Designing a minibinder against a Pseudomonas oryzihabitans histidine kinase

The target is a histidine kinase from Pseudomonas oryzihabitans, possibly just one domain of it: MTDFEQRGDALTGAACPNNQFAMLDLMDDFKRVQADLARRMQARDEAMVQLFKALDTSLPMLQALAQIVDRRVTDPSLKRAAELMTTELAQLESWLAHCMQVCVSGPGGE

The starting design is a three-helix binder of 68 residues: RRVRRRLRKLRRRRPKATNPKDLFELIVDILTLIVDNLPSDSDDDDDEELEEMVELVDYLEDILEDFQ

Structure prediction before any mutation:
């Protein structure tokens, strides 16, 4: 015990005999919360990278499916579904292209 | 008729799909609707292209499941 030989009542008297312990416990609790938050933020960043890679790998399959759908769909209701899917696919393509541009042009770049 | 109801439900999800995972999920669900209702090119079991579409959609669903 190198840093804490304080008597529990050093801080004033009967009302606060454990203030130093309570403060150190609070600081330990705070450190645990901060460490847990940092781990969750890093796990989120890693999950986003994996999602980006999966979407980027899947994009050619989605594009191939969209081309086949465009050739085979004749029913008007399915044509509307195909148009909606094409619109949403274009948004996904734009998101992936933007993410790729940010990664290449990011601050520091390297 | 059944397609119209499913498509209407998917359109209601469109404004809520604001992130890439939800957008991917919406696209796969629309593809599933289309593939489930496509007529076969040949009279029966020889539509290899439709079979490939089903397999690709199944693969995409597996990818999506990894991010649920």

The site is a largely helical surface. The target's L51, L55, L62, L65, M85, L92 and W95 form a hydrophobic stretch, with the charged R71, R72, R80 and E88 around it. The binder lays its second helix along this stretch, flanked by the first and third. Every structure and binding effect described here is computed, and none is measured. Each round applies substitutions to the binder, starting from the best design so far.

The first round tries F24->L, E49->D and F67->H, and predicted affinity falls. F24 spans the target's L55, S58 and L62, whereas the smaller leucine reaches only L55. H67 trades contact with the target's A54 for a hydrogen bond to the L51 backbone, and D49 keeps both salt bridges. Reduced hydrophobic coverage is a plausible cause.

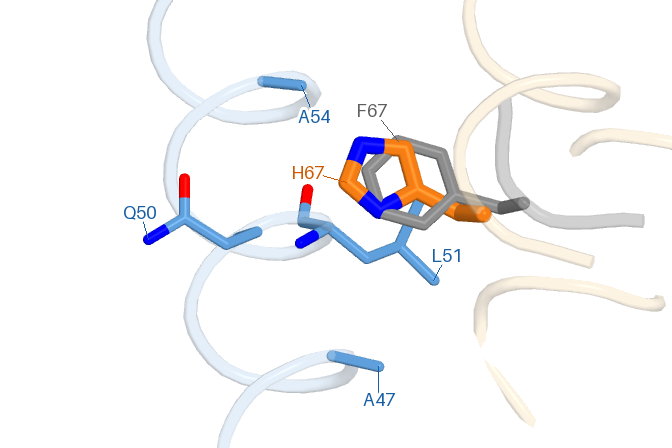
F67->H near the target's Q50, L51 and A54, with the old side chain gray, the new one orange and target residues blue. Only one of the repeated predictions is pictured each time, with dashes for its possible hydrogen bonds; the text counts only contacts that most of the models share.

Next come K16->A and L31->F, which are predicted to be harmful. Position 16 has no lasting contact either way. L31, in the second helix, rests against the target's L65 and M85, and phenylalanine adds L62, A66 and V69. Touching more residues need not mean fitting better, and the ring may crowd this spot.

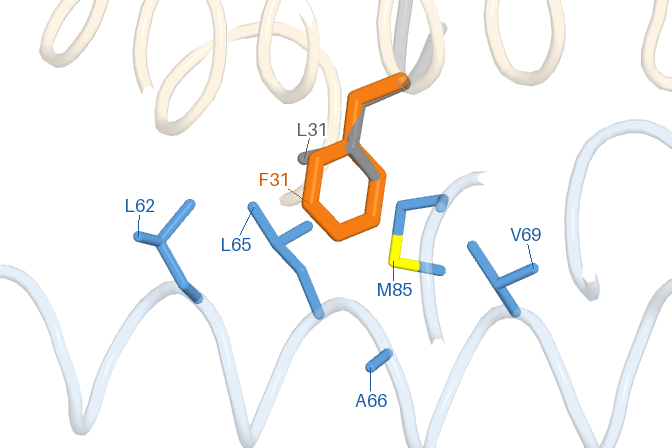
L31->F among the target's L62, L65, A66, V69 and M85.

With K16->A and A17->I, computed binding goes up. A16 remains off the interface, and I17, in the loop before the second helix, only grazes the target's W95. Nearby, the binder's P20 gains the target's F52 and L96, and the binder's L23 gains W95, so the benefit may come from how this end of the helix settles. Both substitutions are carried forward.

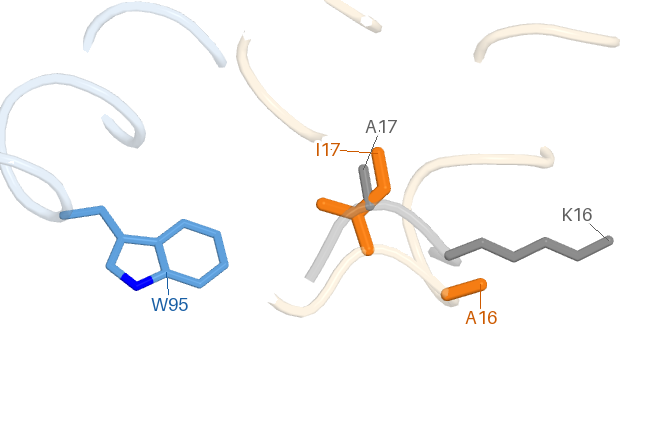
A17->I and K16->A, with the target's W95.

The pairing of L23->G and L31->D is predicted to be severely damaging. The complex can no longer be modelled with confidence. Glycine removes a side chain that meets the target's E88, Q91, L92 and W95, while aspartate brings a charge to the spot beside L65 and M85. Either could explain the loss.

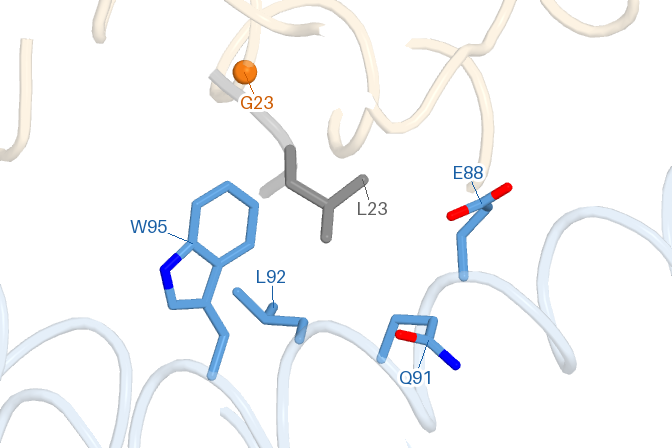
L23->G laid onto the earlier design's pose, by the target's E88, Q91, L92 and W95.

Predicted affinity falls sharply with P20->N and L23->K. At the start of the second helix, asparagine keeps the target's W95 and finds L92, but loses F52 and L96. Lysine lets go of the target's E88 and W95. Two nonpolar side chains have become polar at once, probably a poor match for this oily patch.

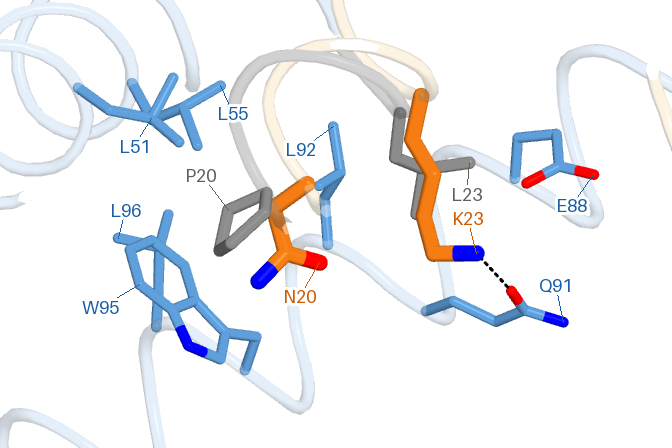
P20->N and L23->K near the target's L55, E88, L92, W95 and L96.

Under P20->I, L23->T and L60->F, computed binding goes down. I20 adds the target's L55 and L92, and F60, in the third helix, adds S58 and L65. However, T23 loses the target's Q91, and the binder's F24 and I27 both shed contacts. The larger side chains may gain ground at their neighbors' expense.

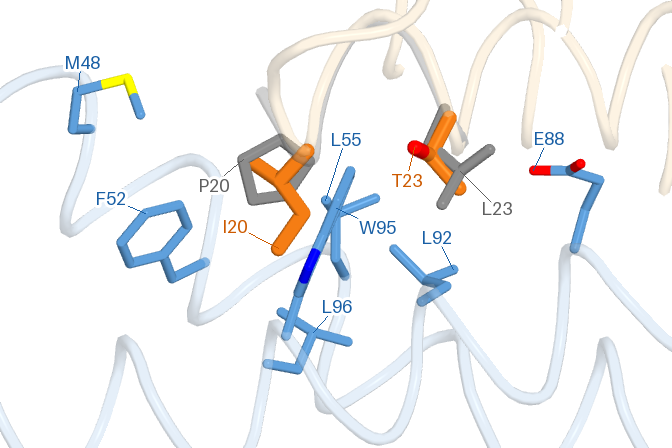
P20->I and L23->T with the target's F52, L55, E88, L92 and W95.

The round with R4->N, L33->I and I34->T is predicted to be harmful. I34 sits among the target's V69, A81, A82 and M85, and the smaller, more polar threonine retains only V69. Position 33 has little contact to lose. N4 forms a hydrogen bond to the target's S77, but the binder's V3 and L7 lose contacts, so hydrophobic packing seems to suffer in two helices.

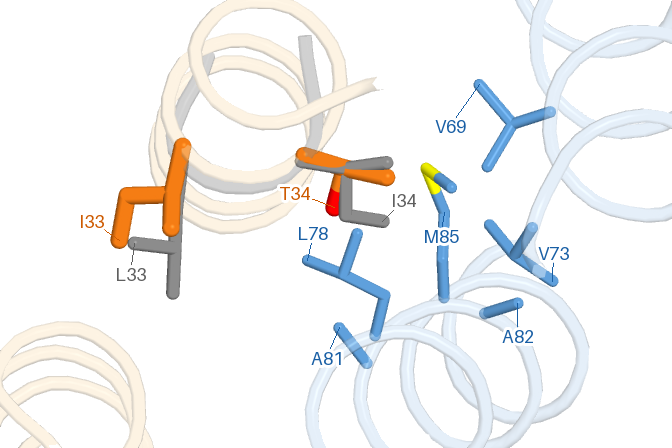
I34->T and L33->I beside the target's V69, L78, A81, A82 and M85.

V3->I, L23->G and I63->L send computed binding far down. I3 touches the target's S77 and L78 just as valine does, and L63 sits against A54. The likeliest culprit is G23, which holds no lasting contact and, as a glycine, may also loosen the helix. The binder's neighboring F24 loses the target's S58 and L92.

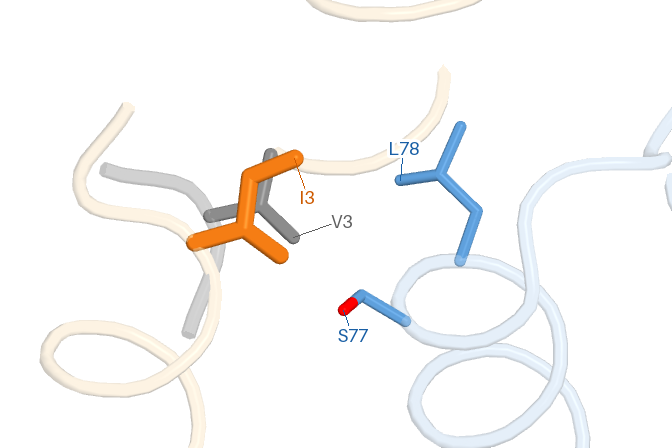
V3->I next to the target's S77 and L78.

For N19->S, L31->F and D47->A, predicted affinity falls a long way. Position 19 skims the target's W95 before and after, and F31 again reaches V69. Alanine removes the salt bridge from the binder's D47 to the target's R72, and the binder's L38 also loses R72. A weaker hold on that arginine may compound an awkward ring at 31.

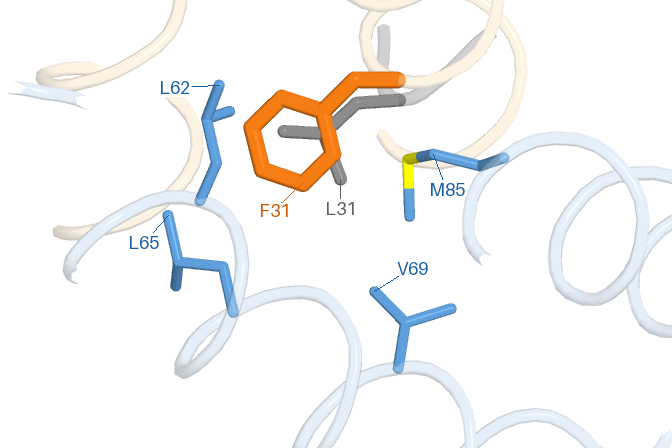
L31->F with the target's L62, L65, V69 and M85.

The combination of R14->M, P20->I and E49->D is predicted to be very harmful. M14 exchanges a salt bridge with the target's E88 for contact with L84. D49 loses its bridges to the target's R71 and R72, although aspartate kept them in the first round, so its shorter reach may be marginal. I20 adds the target's C99, but the binder's F24 again loses contacts.

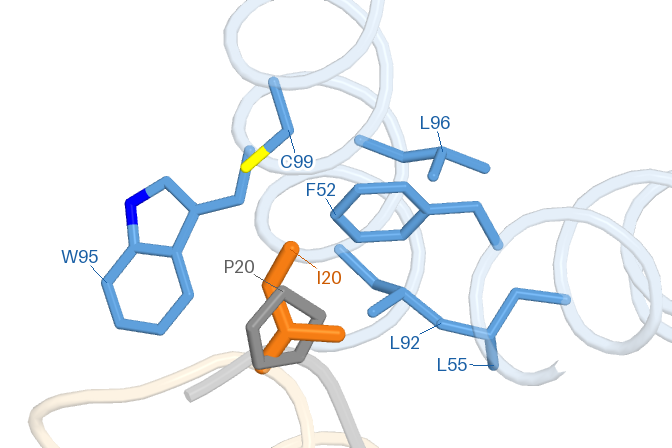
P20->I near the target's F52, W95, L96 and C99.

Another round introduces R14->L, L23->F and L31->V, and computed binding goes down steeply. L14 only brushes the target's E88, F23 keeps L92 alone, and V31 swaps L65 for L62. The whole binder shifts, which suggests a mismatch in shape even though all the new side chains are hydrophobic.

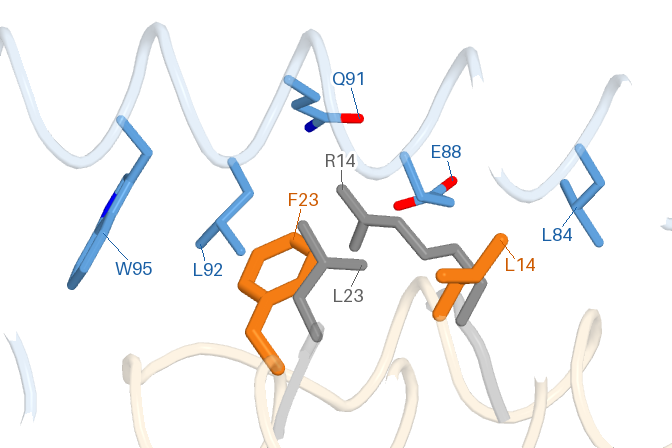
L23->F and R14->L by the target's L84, E88, Q91, L92 and W95.

L7->P with M53->A is predicted to be highly damaging. P7 loses the target's R80 and A81, and the binder's V3 and R14 lose contacts too, as might follow from proline bending the first helix. In the third helix, the short A53 still touches the target's I68 but no longer reaches L65.

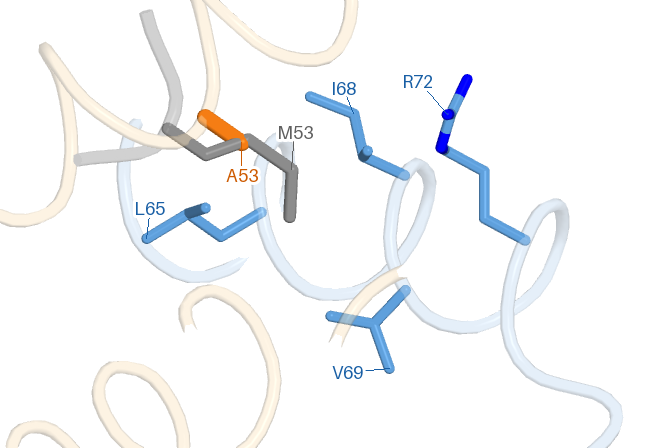
M53->A facing the target's L65, I68, V69 and R72.

The substitutions L56->Q, L64->A and F67->L are predicted to be tolerated, with about no change. Q56 keeps the target's M61 and L65, and position 64 makes no lasting contact. L67 keeps the target's L51 and trades Q50 and A54 for L55, so an aromatic ring seems unnecessary there. The best design so far stays in place.

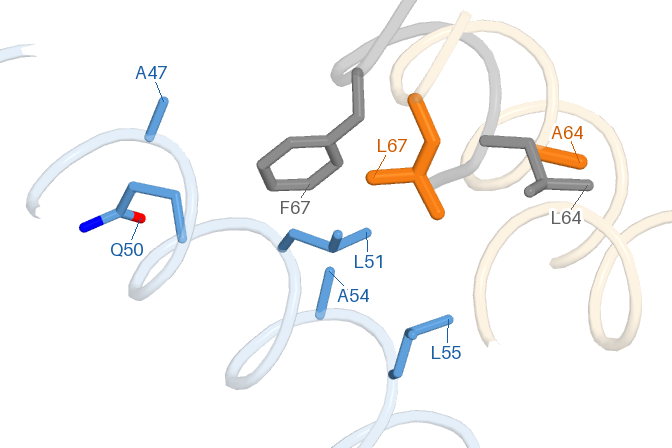
F67->L and L64->A, with the target's Q50, L51, A54 and L55.

With R14->W and I27->F, predicted affinity falls drastically. No reliable placement of the binder emerges. I27 normally nestles among the target's L62, E88, L89 and L92, where a ring may be too bulky, while tryptophan replaces the arginine paired with E88. Their effects cannot be separated.

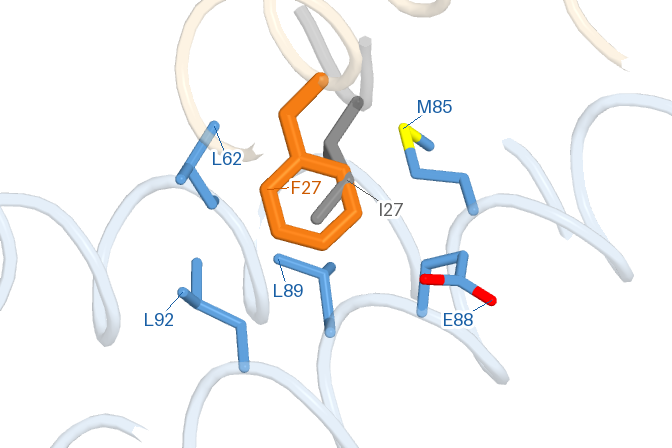
I27->F among the target's L62, M85, E88, L89 and L92.

K21->E, F24->G and M53->W are predicted to be very damaging. Here too the bound arrangement is uncertain. Glycine removes the ring covering the target's L55, S58, L62 and L92, a likely major cost. The round also reverses a charge beside the target's L51 and adds bulk beside L65 and I68.

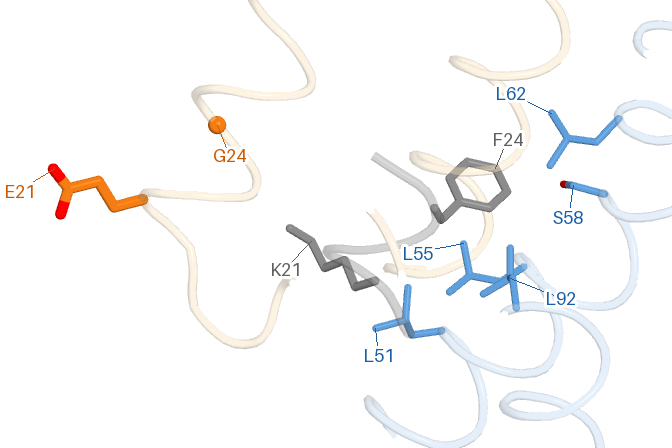
F24->G and K21->E laid onto the earlier design's pose, near the target's L51, L55, S58, L62 and L92.

Computed binding goes far down with L23->K, I30->L and Y59->F. This time K23 forms a salt bridge with the target's E88 and a hydrogen bond to Q91, though it loses W95. L30 keeps the target's A81, L84 and M85, while F59 loses M61. The new polar bonds apparently cannot offset these losses and thinner packing at the binder's F24 and I27.

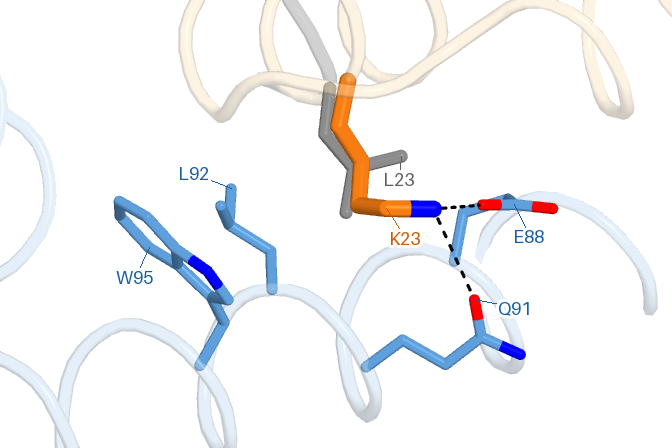
L23->K with the target's E88, Q91, L92 and W95.

R14->A, L23->H and F67->L are predicted to be advantageous. H23 gives up the target's W95 but makes a hydrogen bond to E88 while lying against Q91 and L92, so a compact polar ring may suit this border between charged and oily surface. A14 drops the salt bridge to the target's E88, perhaps freeing it for histidine, and L67 keeps L51 and A54. None is tested alone, and all three are carried forward.

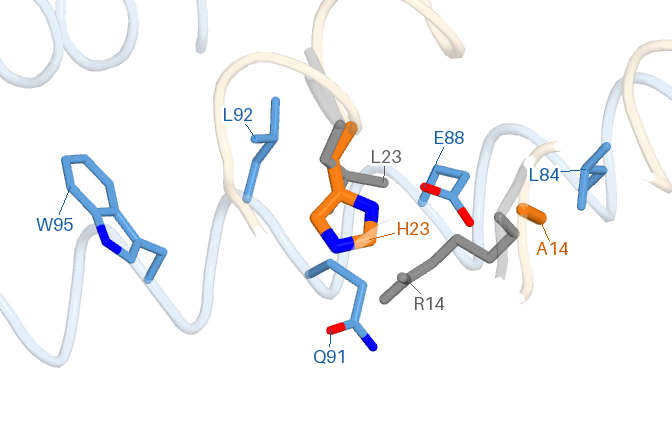
L23->H and R14->A near the target's L84, E88, Q91, L92 and W95.

With P20->L and H23->K, predicted affinity falls. L20 keeps the target's W95 and exchanges L55 for L51 and L96. K23 bonds to the target's E88 and Q91 and reaches W95, while the binder's I27 loses M85 and its L60 loses L62. The contacts do not clearly explain the decline, although flexible lysine may cost more to hold still than histidine.

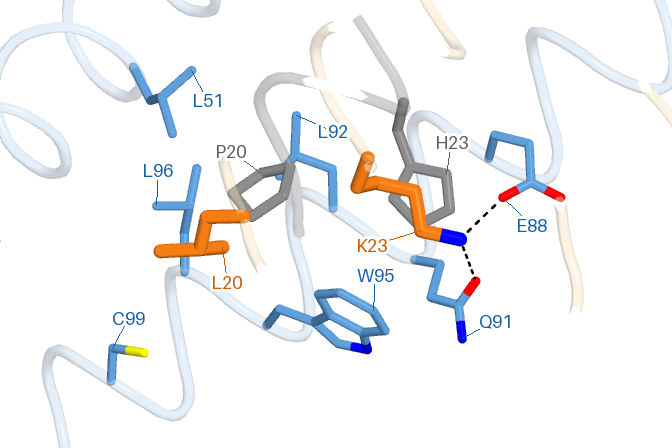
P20->L and H23->K with the target's L51, E88, Q91, W95 and L96.

The best design overall carries R14->A, K16->A, A17->I, L23->H and F67->L. Its modelled interface is confident, and its predicted binding is far better than at the start.

Its sequence is: RRVRRRLRKLRRRAPAITNPKDHFELIVDILTLIVDNLPSDSDDDDDEELEEMVELVDYLEDILEDLQ

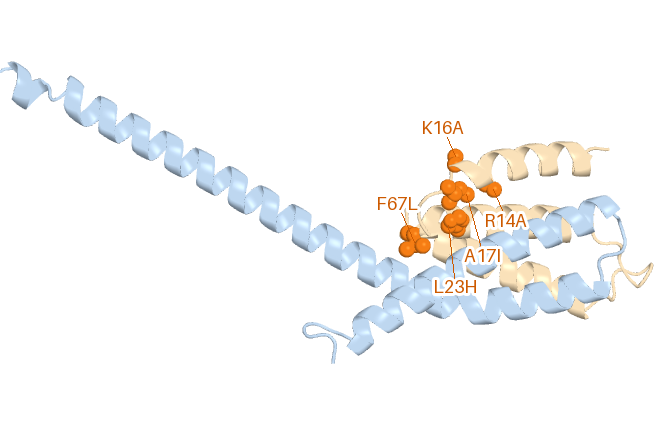
The final complex, with the target pale blue, the binder pale orange and side chains that differ from the start as orange spheres.

For this target, the predictions favor a well-fitted hydrophobic face on the binder's second helix, although the substitutions come in groups, so single-position preferences remain inferences. That face has proline at 20 against the target's W95, an aromatic F24 over L55 and L62, and aliphatic side chains at 27, 30, 31 and 34 around M85. At binder position 23, histidine pairs with the target's E88 in the best design, alongside alanine at 14.

On the flanks, the predictions favor keeping the binder's L7 against the target's R80 and A81, its M53 against L65 and I68, and its acidic D47 and E49 near R72. Leucine is enough at 67. They weigh against glycine at 23 or 24, lysine at 23, phenylalanine at 23, 27 or 31, polar residues at 31 or 34, and proline within the first helix. Extra contacts from one side chain are a poor guide, especially when its neighbors lose theirs.